The target is a STAS domain-containing protein from an unclassified Devosia, possibly a single domain of it: MTGASPFTFVLSGDVTVKSAQAVSTALREALDAHPIVQVDTQTVAAADVTTVQTLLAGLAKAQAEGRTLSMLAPLGQPLRNVLAAGSFMEPAPGAGFWNTQTLQTSGTSAA

The starting design is an 84-residue helical minibinder: SNDEFIDAVAKVVAKAYGVNEEDVREELKKVGLTRKNPLEVLRDIAYIPVVAIAKDNFGVEMPKETALEIALRTGKVFLKEALN

Modelled complex:
């Protein structure tokens, strides 16, 4: 199951500081259980900078453990608004994380 | 002034996080705002939570360079809210 298809981690509703601990716990559990996790934010109704911070911390965990965390395109509008406000999509560590089209293992990079 | 900056930051953070403005103000005072310029303050209110979230929730040590970049961009969100 794990090597052939990614697990889709769906965020929906209010994904802000009020839910940040619950989101962190669920994301950690998904990353612990699956080698490839994709985050779907299409049904997110509210986001703030804690949403971004939580996802980037999860990315750091995934990278440290040899797992894959990616964002499923298109990003939900509330999340996109926060990313734009902080210029998170501009060149910086992790910038490609937000603008990825699923990091398919096309294997074209000499990784 | 520092007081005006602190007030603006606490207001924006409280609105963004849905928390009590006085609580944010209290945290800002713990950062040592009386000894820091506004840019260092902005860095610290974003930097410290980022490292704590990574360590406490995900068990990872966030590299300093990455945490500083996240903090700068987090602060940009707060400034944009304060200017609105």
């Amino acid at each position: 199951m794990t090597g052939a298809s990614p697990f889709t981690f769906v965020l929906s509703g209010d994904v802000t500081v009020k839910s940040a601990q619950a989101v962190s716990t669920a994301l950690r559990e998904a990353l612990d259980a699956h080698p490839i996790v994709q985050v779907d934010t299409q049904t997110v109704a509210a986001a703030d900078v804690t949403t971004v911070q939580t996802l980037l911390a999860g990315l750091a965990k995934a990278q440290a453990e040899g797992r894959t965390l990616s964002m499923l395109a298109p990003l939900g509008q509330p999340l996109r608004n926060v990313l734009a406000a902080g210029s998170f999509m501009e060149p910086a560590p992790g910038a490609g994380f937000w603008n990825t089209q699923t990091l398919q293992t096309s294997g074209t990079s000499a990784a | 002034s520092n007081d005006e900056f602190i007030d603006a930051v606490a207001k924006v953070v409280a609105k963004a996080y849905g928390v009590n403005e006085e609580d944010v103000r209290e945290e800002l005072k713990k950062v040592g705002l009386t000894r820091k310029n506004p840019l260092e303050v902005l860095r610290d209110i974003a930097y410290i939570p980022v490292v704590a979230i990574a360590k406490d929730n995900f068990g990872v040590e966030m590299p300093k360079e990455t945490a500083l970049e996240i903090a700068l961009r987090t602060g940009k969100v707060f400034l944009k809210e304060a200017l609105n």

The site is largely helical, spanning target residues Val17 to Arg28, Val49 to Ala64, and Val82 into the loop around Phe88. From the binder's third helix and the following loop, Asn57 hydrogen-bonds to target Ser24, Phe58 lies between target Leu27 and Ala57, and Val60 meets target Ala60 and Lys61. On the binder's fourth helix, Ile70 touches target Leu56, Thr74 hydrogen-bonds to target Gln53, and Arg73 reaches the target loop.

All structures here are computed, and each change in binding reflects a model's assessment of the interface rather than a measurement. Mutations always refer to the binder and are made on the current lead, initially the starting design.

## Mutant 1: F58S/R73L

With F58S/R73L installed, the design is predicted to be an inferior binder. Serine removes the ring lying against target Leu27 and Ala57, and leucine cannot make arginine's hydrogen bonds to the backbone of target Ser87 and Pro91. The mutant cannot be placed reliably on the target, and either loss could be responsible.

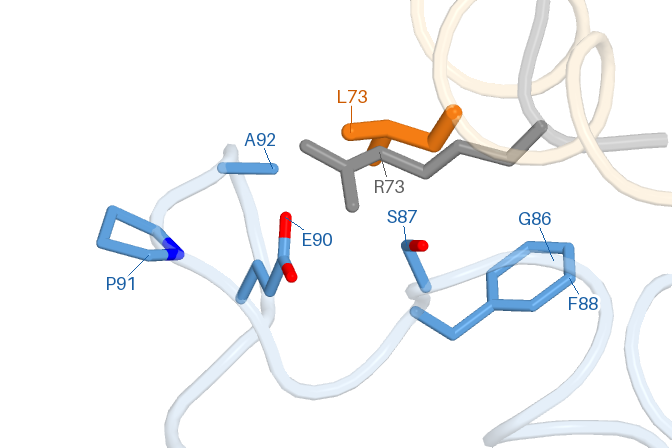
R73L, overlaid on the earlier pose near target Gly86 to Phe88, with the old side chain gray, the new one orange and target residues blue. Dashes in these pictures mark polar contacts in a single prediction; only those that persist from model to model count as bonds in the text.

## Mutant 2: I70M/R73E

The I70M/R73E binder is a weaker predicted hit than the current lead. Flexible methionine replaces the branched side chain against target Leu56, while glutamate reverses the charge beside the target loop and cannot donate hydrogen bonds to it. The modelled arrangement is too uncertain to show new contacts.

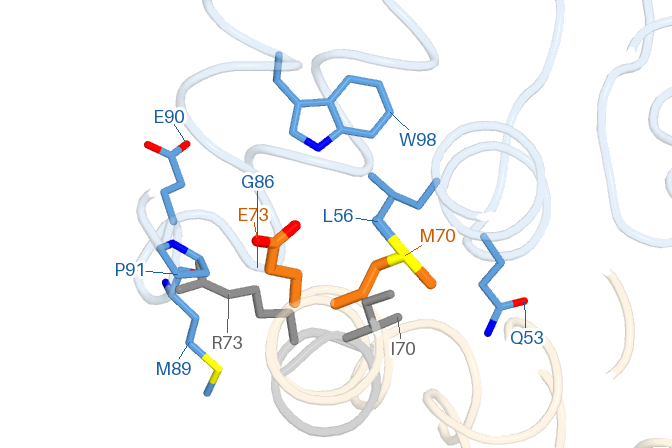
R73E and I70M with target Gln53, Leu56, Gly86 and Glu90.

## Mutant 3: F58W/R73N

When F58W/R73N is introduced, predicted binding declines, again without a dependable docking position. Tryptophan may be too bulky for the space around target Ala57 and Gly58, or asparagine too short to reach the target loop. The starting design remains the current lead.

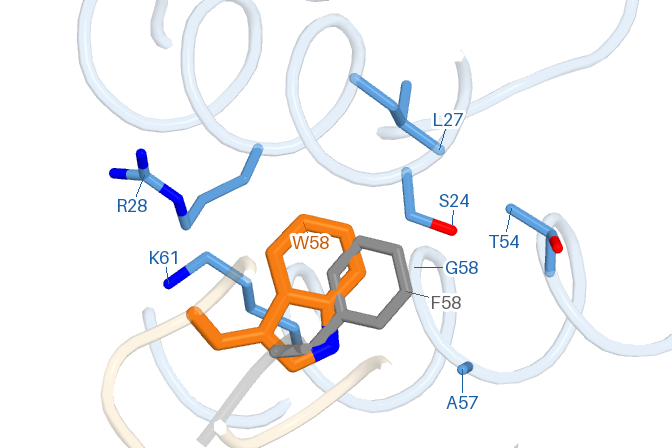
F58W among target Ser24, Leu27, Arg28, Ala57 and Lys61.

## Mutant 4: G18V/I53R

Upon G18V/I53R, the complex is expected to form far more readily. Binder Val18 rests against target Val17, which glycine only grazed, and position 53 shifts its contact from target Ala57 to Gln53. Valine plausibly adds hydrophobic burial, while long, polar arginine suits a glutamine neighbour; their shares are not separated here.

The gain comes even though binder Val50 leaves target Gln53, and binder Arg73 loses its packing against target Ser87 and its bond to target Pro91. This mutant becomes the current lead.

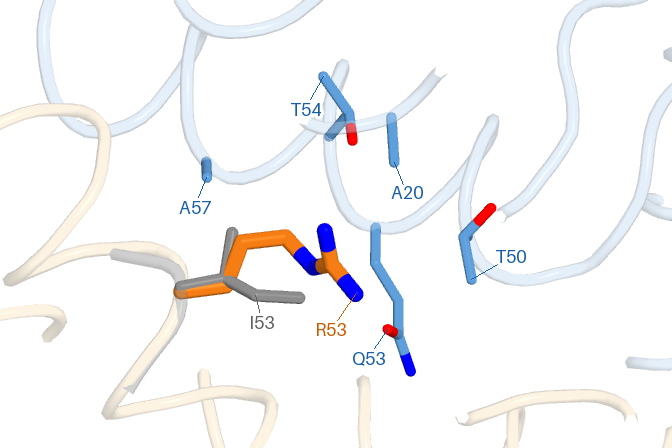
I53R beside target Thr50, Gln53, Thr54 and Ala57.

## Mutant 5: N57K/L83N

In the N57K/L83N mutant, modelled recognition of the target is far poorer than in the current lead. Binder Lys57 still touches target Ser24, but the hydrogen bond to it disappears, as does the bond from the binder backbone to target Arg28. Those losses may matter, although L83N, which makes no lasting target contact, could instead disturb the binder's fold.

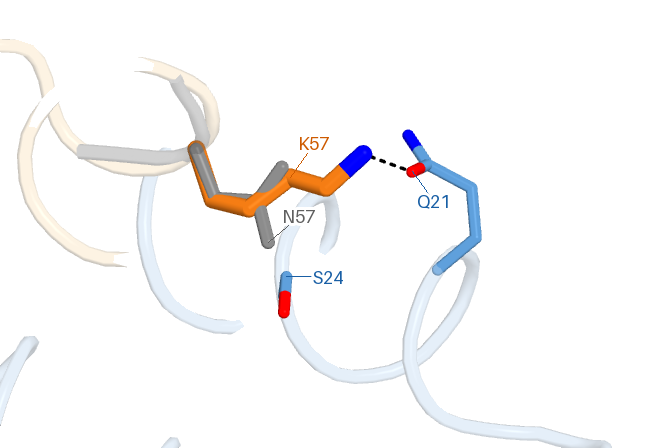
N57K with target Gln21 and Ser24.

## Mutant 6: A16V/R73Q

With A16V/R73Q installed, the design is predicted to be an equivalent binder. Binder Val16 picks up target Val49 as binder Phe78 releases it. Binder Gln73 keeps contact with target Phe88 but gives up the bond to its backbone and the contact with target Gly86. Either these changes offset one another or arginine is dispensable here. Neither mutation is kept.

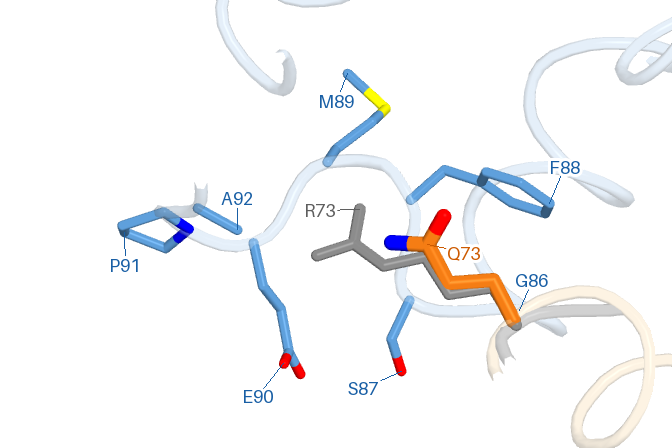
R73Q alongside target residues Gly86 to Ala92.

## Mutant 7: R73E/F78L

The R73E/F78L binder is a weaker computed hit than the current lead. Binder Glu73 lies along target Gly86 to Phe88 without a hydrogen bond, and the smaller Leu78 hardly reaches target Val49. An acid may be unwelcome near the loop's carbonyls and target Glu90, but the reduced hydrophobic packing could also contribute.

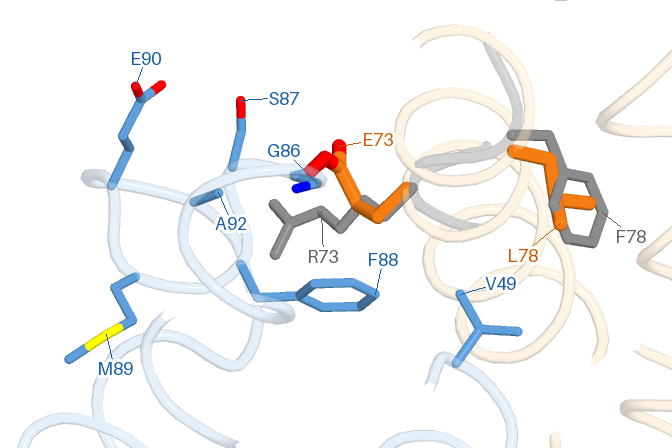
R73E and F78L with target Val49, Gly86, Phe88 and Glu90.

## Mutant 8: F58A/V60A

When F58A/V60A is introduced, predicted binding declines sharply. Binder Phe58 bridges two target helices, touching Ser24, Leu27 and Arg28 on one and Thr54, Ala57, Gly58 and Lys61 on the other. Alanine there retains only target Lys61, and position 60 loses target Ala60. The target's small alanine and glycine probably leave a hollow that a ring fills and a methyl group cannot.

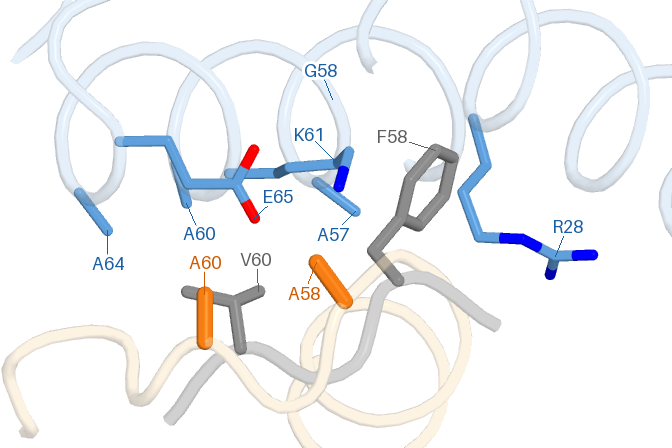
F58A and V60A facing target Arg28, Ala57, Ala60 and Lys61.

## Mutant 9: I6V/I48E

Upon I6V/I48E, the complex is expected to form more readily. Neither position holds a target contact before or after, and binder Phe78 slips away from target Val49, so the contacts do not explain the gain. Both mutations join G18V/I53R in the current lead.

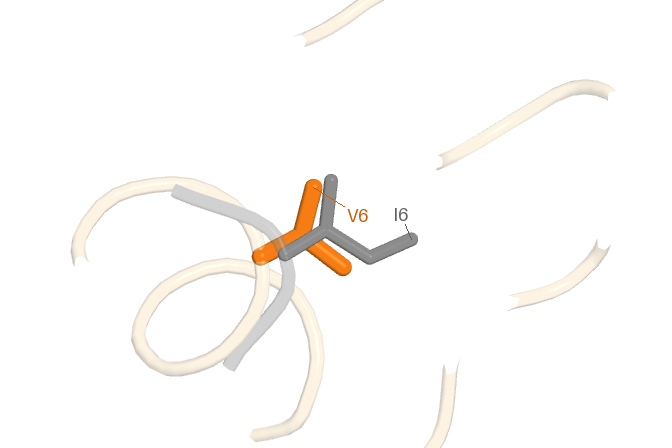
I6V, with no target residue near enough to draw.

## Mutant 10: V31A/G75A

In the V31A/G75A mutant, modelled recognition is about equal to that of the current lead. Alanine generally suits helices, but neither position engages the target. A new contact between binder Arg53 and target Thr50 brings no evident benefit, and the pair is not carried forward.

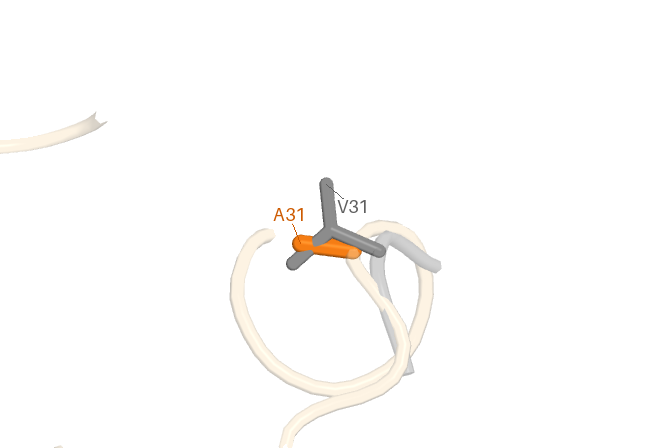
V31A, with no target residue within drawing range.

## Mutant 11: P38G/N57K

With P38G/N57K installed, the design is predicted to be an equivalent binder, and the current lead stands. Position 38 stays off the interface. Binder Lys57 again loses the hydrogen bond to target Ser24, but this time its backbone stays bonded to target Arg28. Lysine itself therefore seems tolerable, and the drop in mutant 5 may reflect L83N, the lost backbone bond or the earlier sequence background.

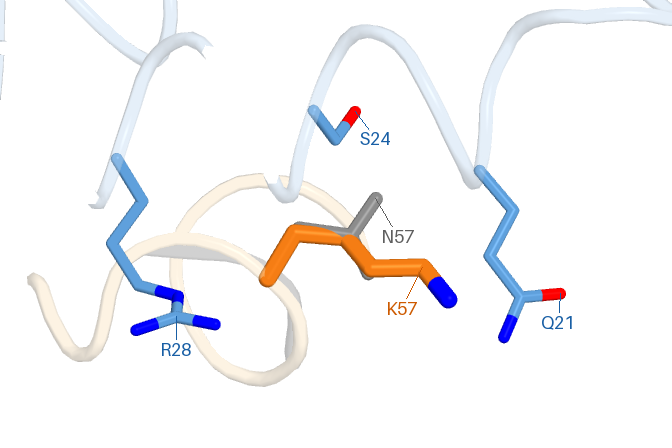
N57K near target Gln21, Ser24 and Arg28.

## Mutant 12: K15R/R73K

The K15R/R73K binder is a comparable predicted hit to the current lead. Both mutations preserve charge, and position 15 only brushes target Val17 either way. Binder Lys73 lies along target Gly86 to Phe88 without arginine's bond to the target Ser87 backbone, suggesting that this bond is not essential. Neither mutation is retained.

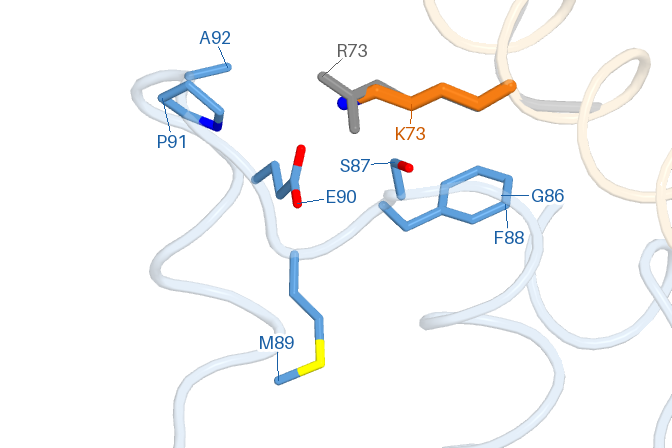
R73K beside target residues Gly86 to Ala92.

## Mutant 13: A54Q/F58S

When A54Q/F58S is introduced, computed binding declines steeply. Binder Ser58 keeps only target Ala57 and Lys61, and binder Val60 loses target Lys61. Added contacts, including binder Gln54 against target Ala57, do not compensate. Emptying the aromatic pocket is the likely cause, though the larger glutamine could also crowd the interface.

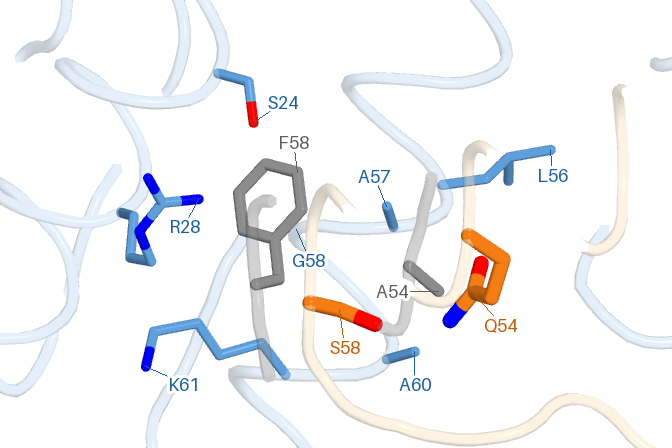
F58S and A54Q with target Ser24, Arg28, Ala57 and Lys61.

## Mutant 14: V18G/N57K

Upon V18G/N57K, the complex is expected to form about as readily, and the current lead is unchanged. Binder Lys57 touches target Gln21 and Ser24 and keeps its backbone bond to target Arg28. Restoring Gly18 nearly removes the contact with target Val17 at no apparent net cost, which hints that I53R supplies more of the gain in mutant 4.

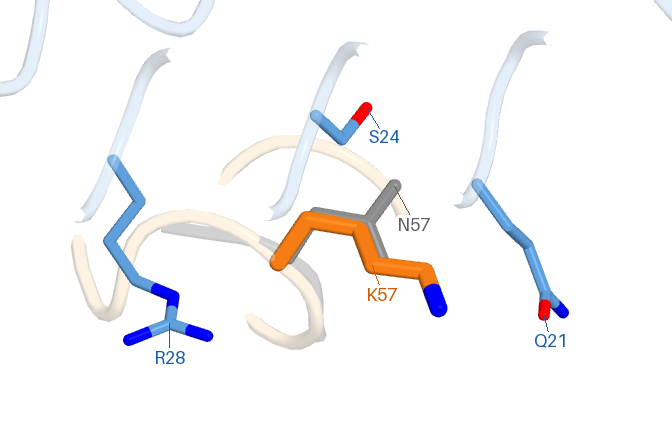
N57K shown with target Gln21, Ser24 and Arg28.

## Mutant 15: E69L/I70R

In the E69L/I70R mutant, predicted recognition is far poorer than in the current lead, and no trustworthy bound arrangement emerges. Binder Glu69 only skims target Ala92, whereas binder Ile70 sits against target Leu56. Forcing a long, charged side chain into that hydrophobic contact seems the likelier problem.

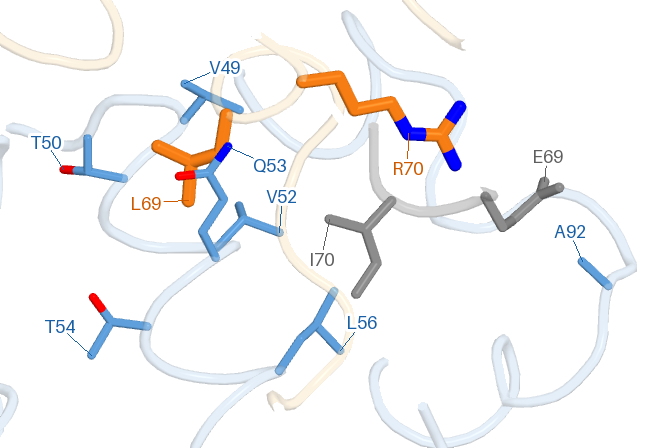
I70R and E69L, overlaid on the earlier pose near target Gln53, Leu56 and Ala92.

## Mutant 16: F58N/V60F

With F58N/V60F installed, the design is predicted to be a far inferior binder. Binder Asn58 touches only target Lys61, while binder Phe60 keeps valine's contacts and extends to target Ala64. A ring on the neighbouring loop apparently cannot replace one seated between the target helices.

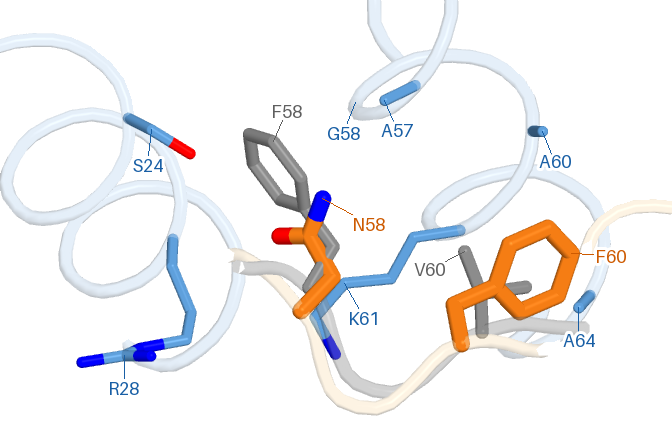
F58N and V60F facing target Ala57, Ala60, Lys61 and Ala64.

## Mutant 17: R53I/V60G

The R53I/V60G binder is a weaker modelled hit than the current lead. Isoleucine still touches target Gln53 but cannot make the hydrogen bond that binder Arg53 now forms with it. Glycine gives up target Ala60 and Lys61 and may loosen the binder loop. Either mutation could account for the decline, which renewed contacts from binder Val50, Met62 and Arg73 do not prevent.

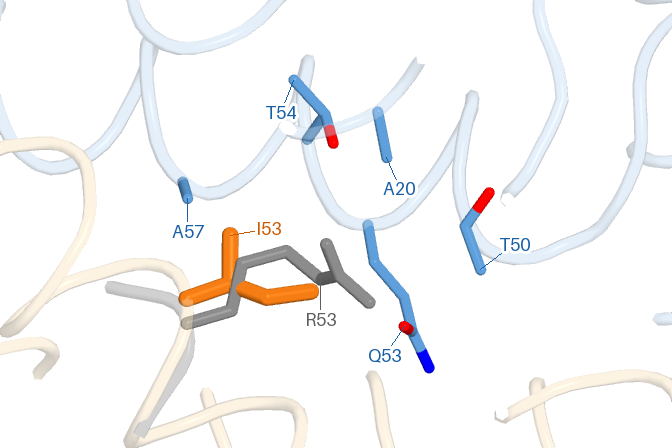
R53I beside target Thr50, Gln53, Thr54 and Ala57.

## Mutant 18: F58Y/R73K

When F58Y/R73K is introduced, predicted binding declines. Binder Tyr58 gains a hydrogen bond to the backbone of target Thr54 but loses target Leu27. Binder Lys73 makes the same contacts as in mutant 12, where it is tolerated, so suspicion falls on tyrosine. Its hydroxyl may displace the ring or be costly to bury.

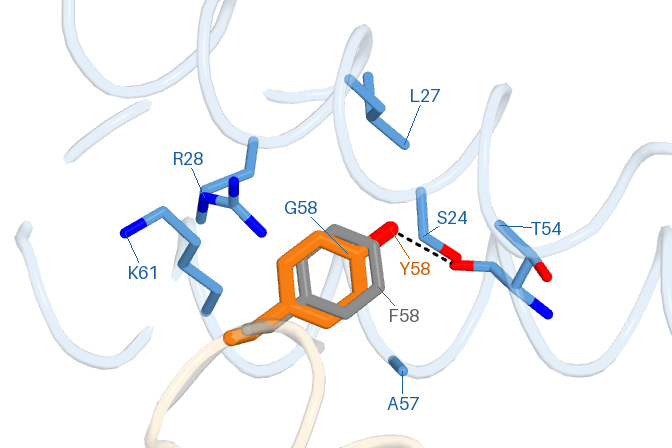
F58Y among target Leu27, Arg28, Thr54, Ala57 and Gly58.

## Mutant 19: V60S/F78S

Upon V60S/F78S, the complex is expected to form far less readily, and its geometry becomes uncertain. Serine replaces the nonpolar side chain covering target Ala60 and Lys61. Binder Phe78 scarcely reaches target Val49, so any cost of removing that ring may lie in the binder's own packing.

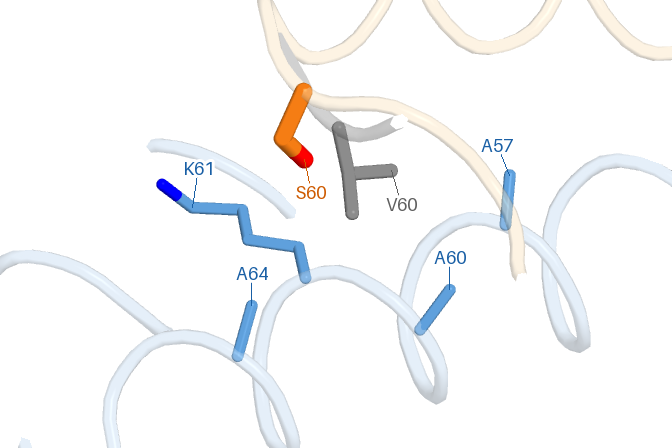
V60S with target Ala57, Ala60, Lys61 and Ala64.

## The final design and what the target wants

The best design is mutant 9, which carries I6V/G18V/I48E/I53R and is predicted to bind far better than the start, with a confidently modelled interface: SNDEFVDAVAKVVAKAYVVNEEDVREELKKVGLTRKNPLEVLRDIAYEPVVARAKDNFGVEMPKETALEIALRTGKVFLKEALN

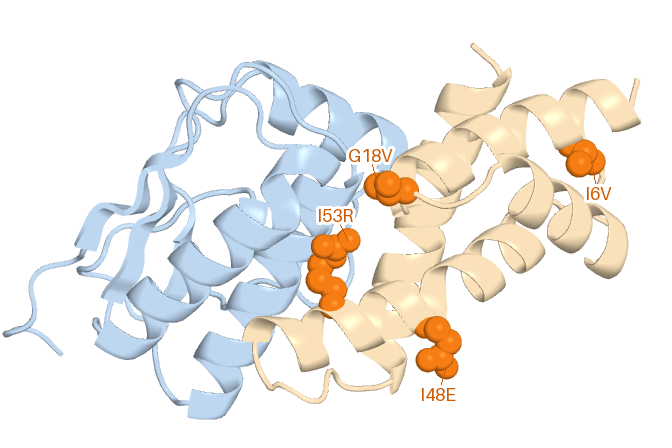
The whole final complex, with the target pale blue, the binder pale orange and the I6V/G18V/I48E/I53R side chains as orange spheres.

The predictions favor phenylalanine at binder position 58, seated between the target helices bearing Leu27 and Ala57. Every mutant that replaces it fares worse, whether with a small, polar or larger aromatic residue, although each also carries a second mutation. Around it, they favor branched hydrophobic side chains: binder Val60 against target Ala60 and Lys61, and binder Ile70 against target Leu56.

Target Gln53 appears to want polar partners, supplied by binder Arg53 and Thr74. Binder position 57 accepts asparagine or lysine in models that keep its backbone bond to target Arg28. Position 73 suits a long polar or basic side chain along the target loop, with lysine and glutamine apparently tolerated in place of arginine. Binder Val18 adds a seemingly optional contact with target Val17. Binder Lys76, Val77 and Lys80 between them cover target Val49, Ala85 and Gly86, though like Thr74 they remain untested.

Away from the interface, the predictions favor keeping Val6 and Glu48 together, for reasons the contacts leave open. With the caution that paired mutations require, they argue against a charge at position 70, an acid at 73, a smaller residue at 60, and small polar replacements for binder Phe78 or Leu83.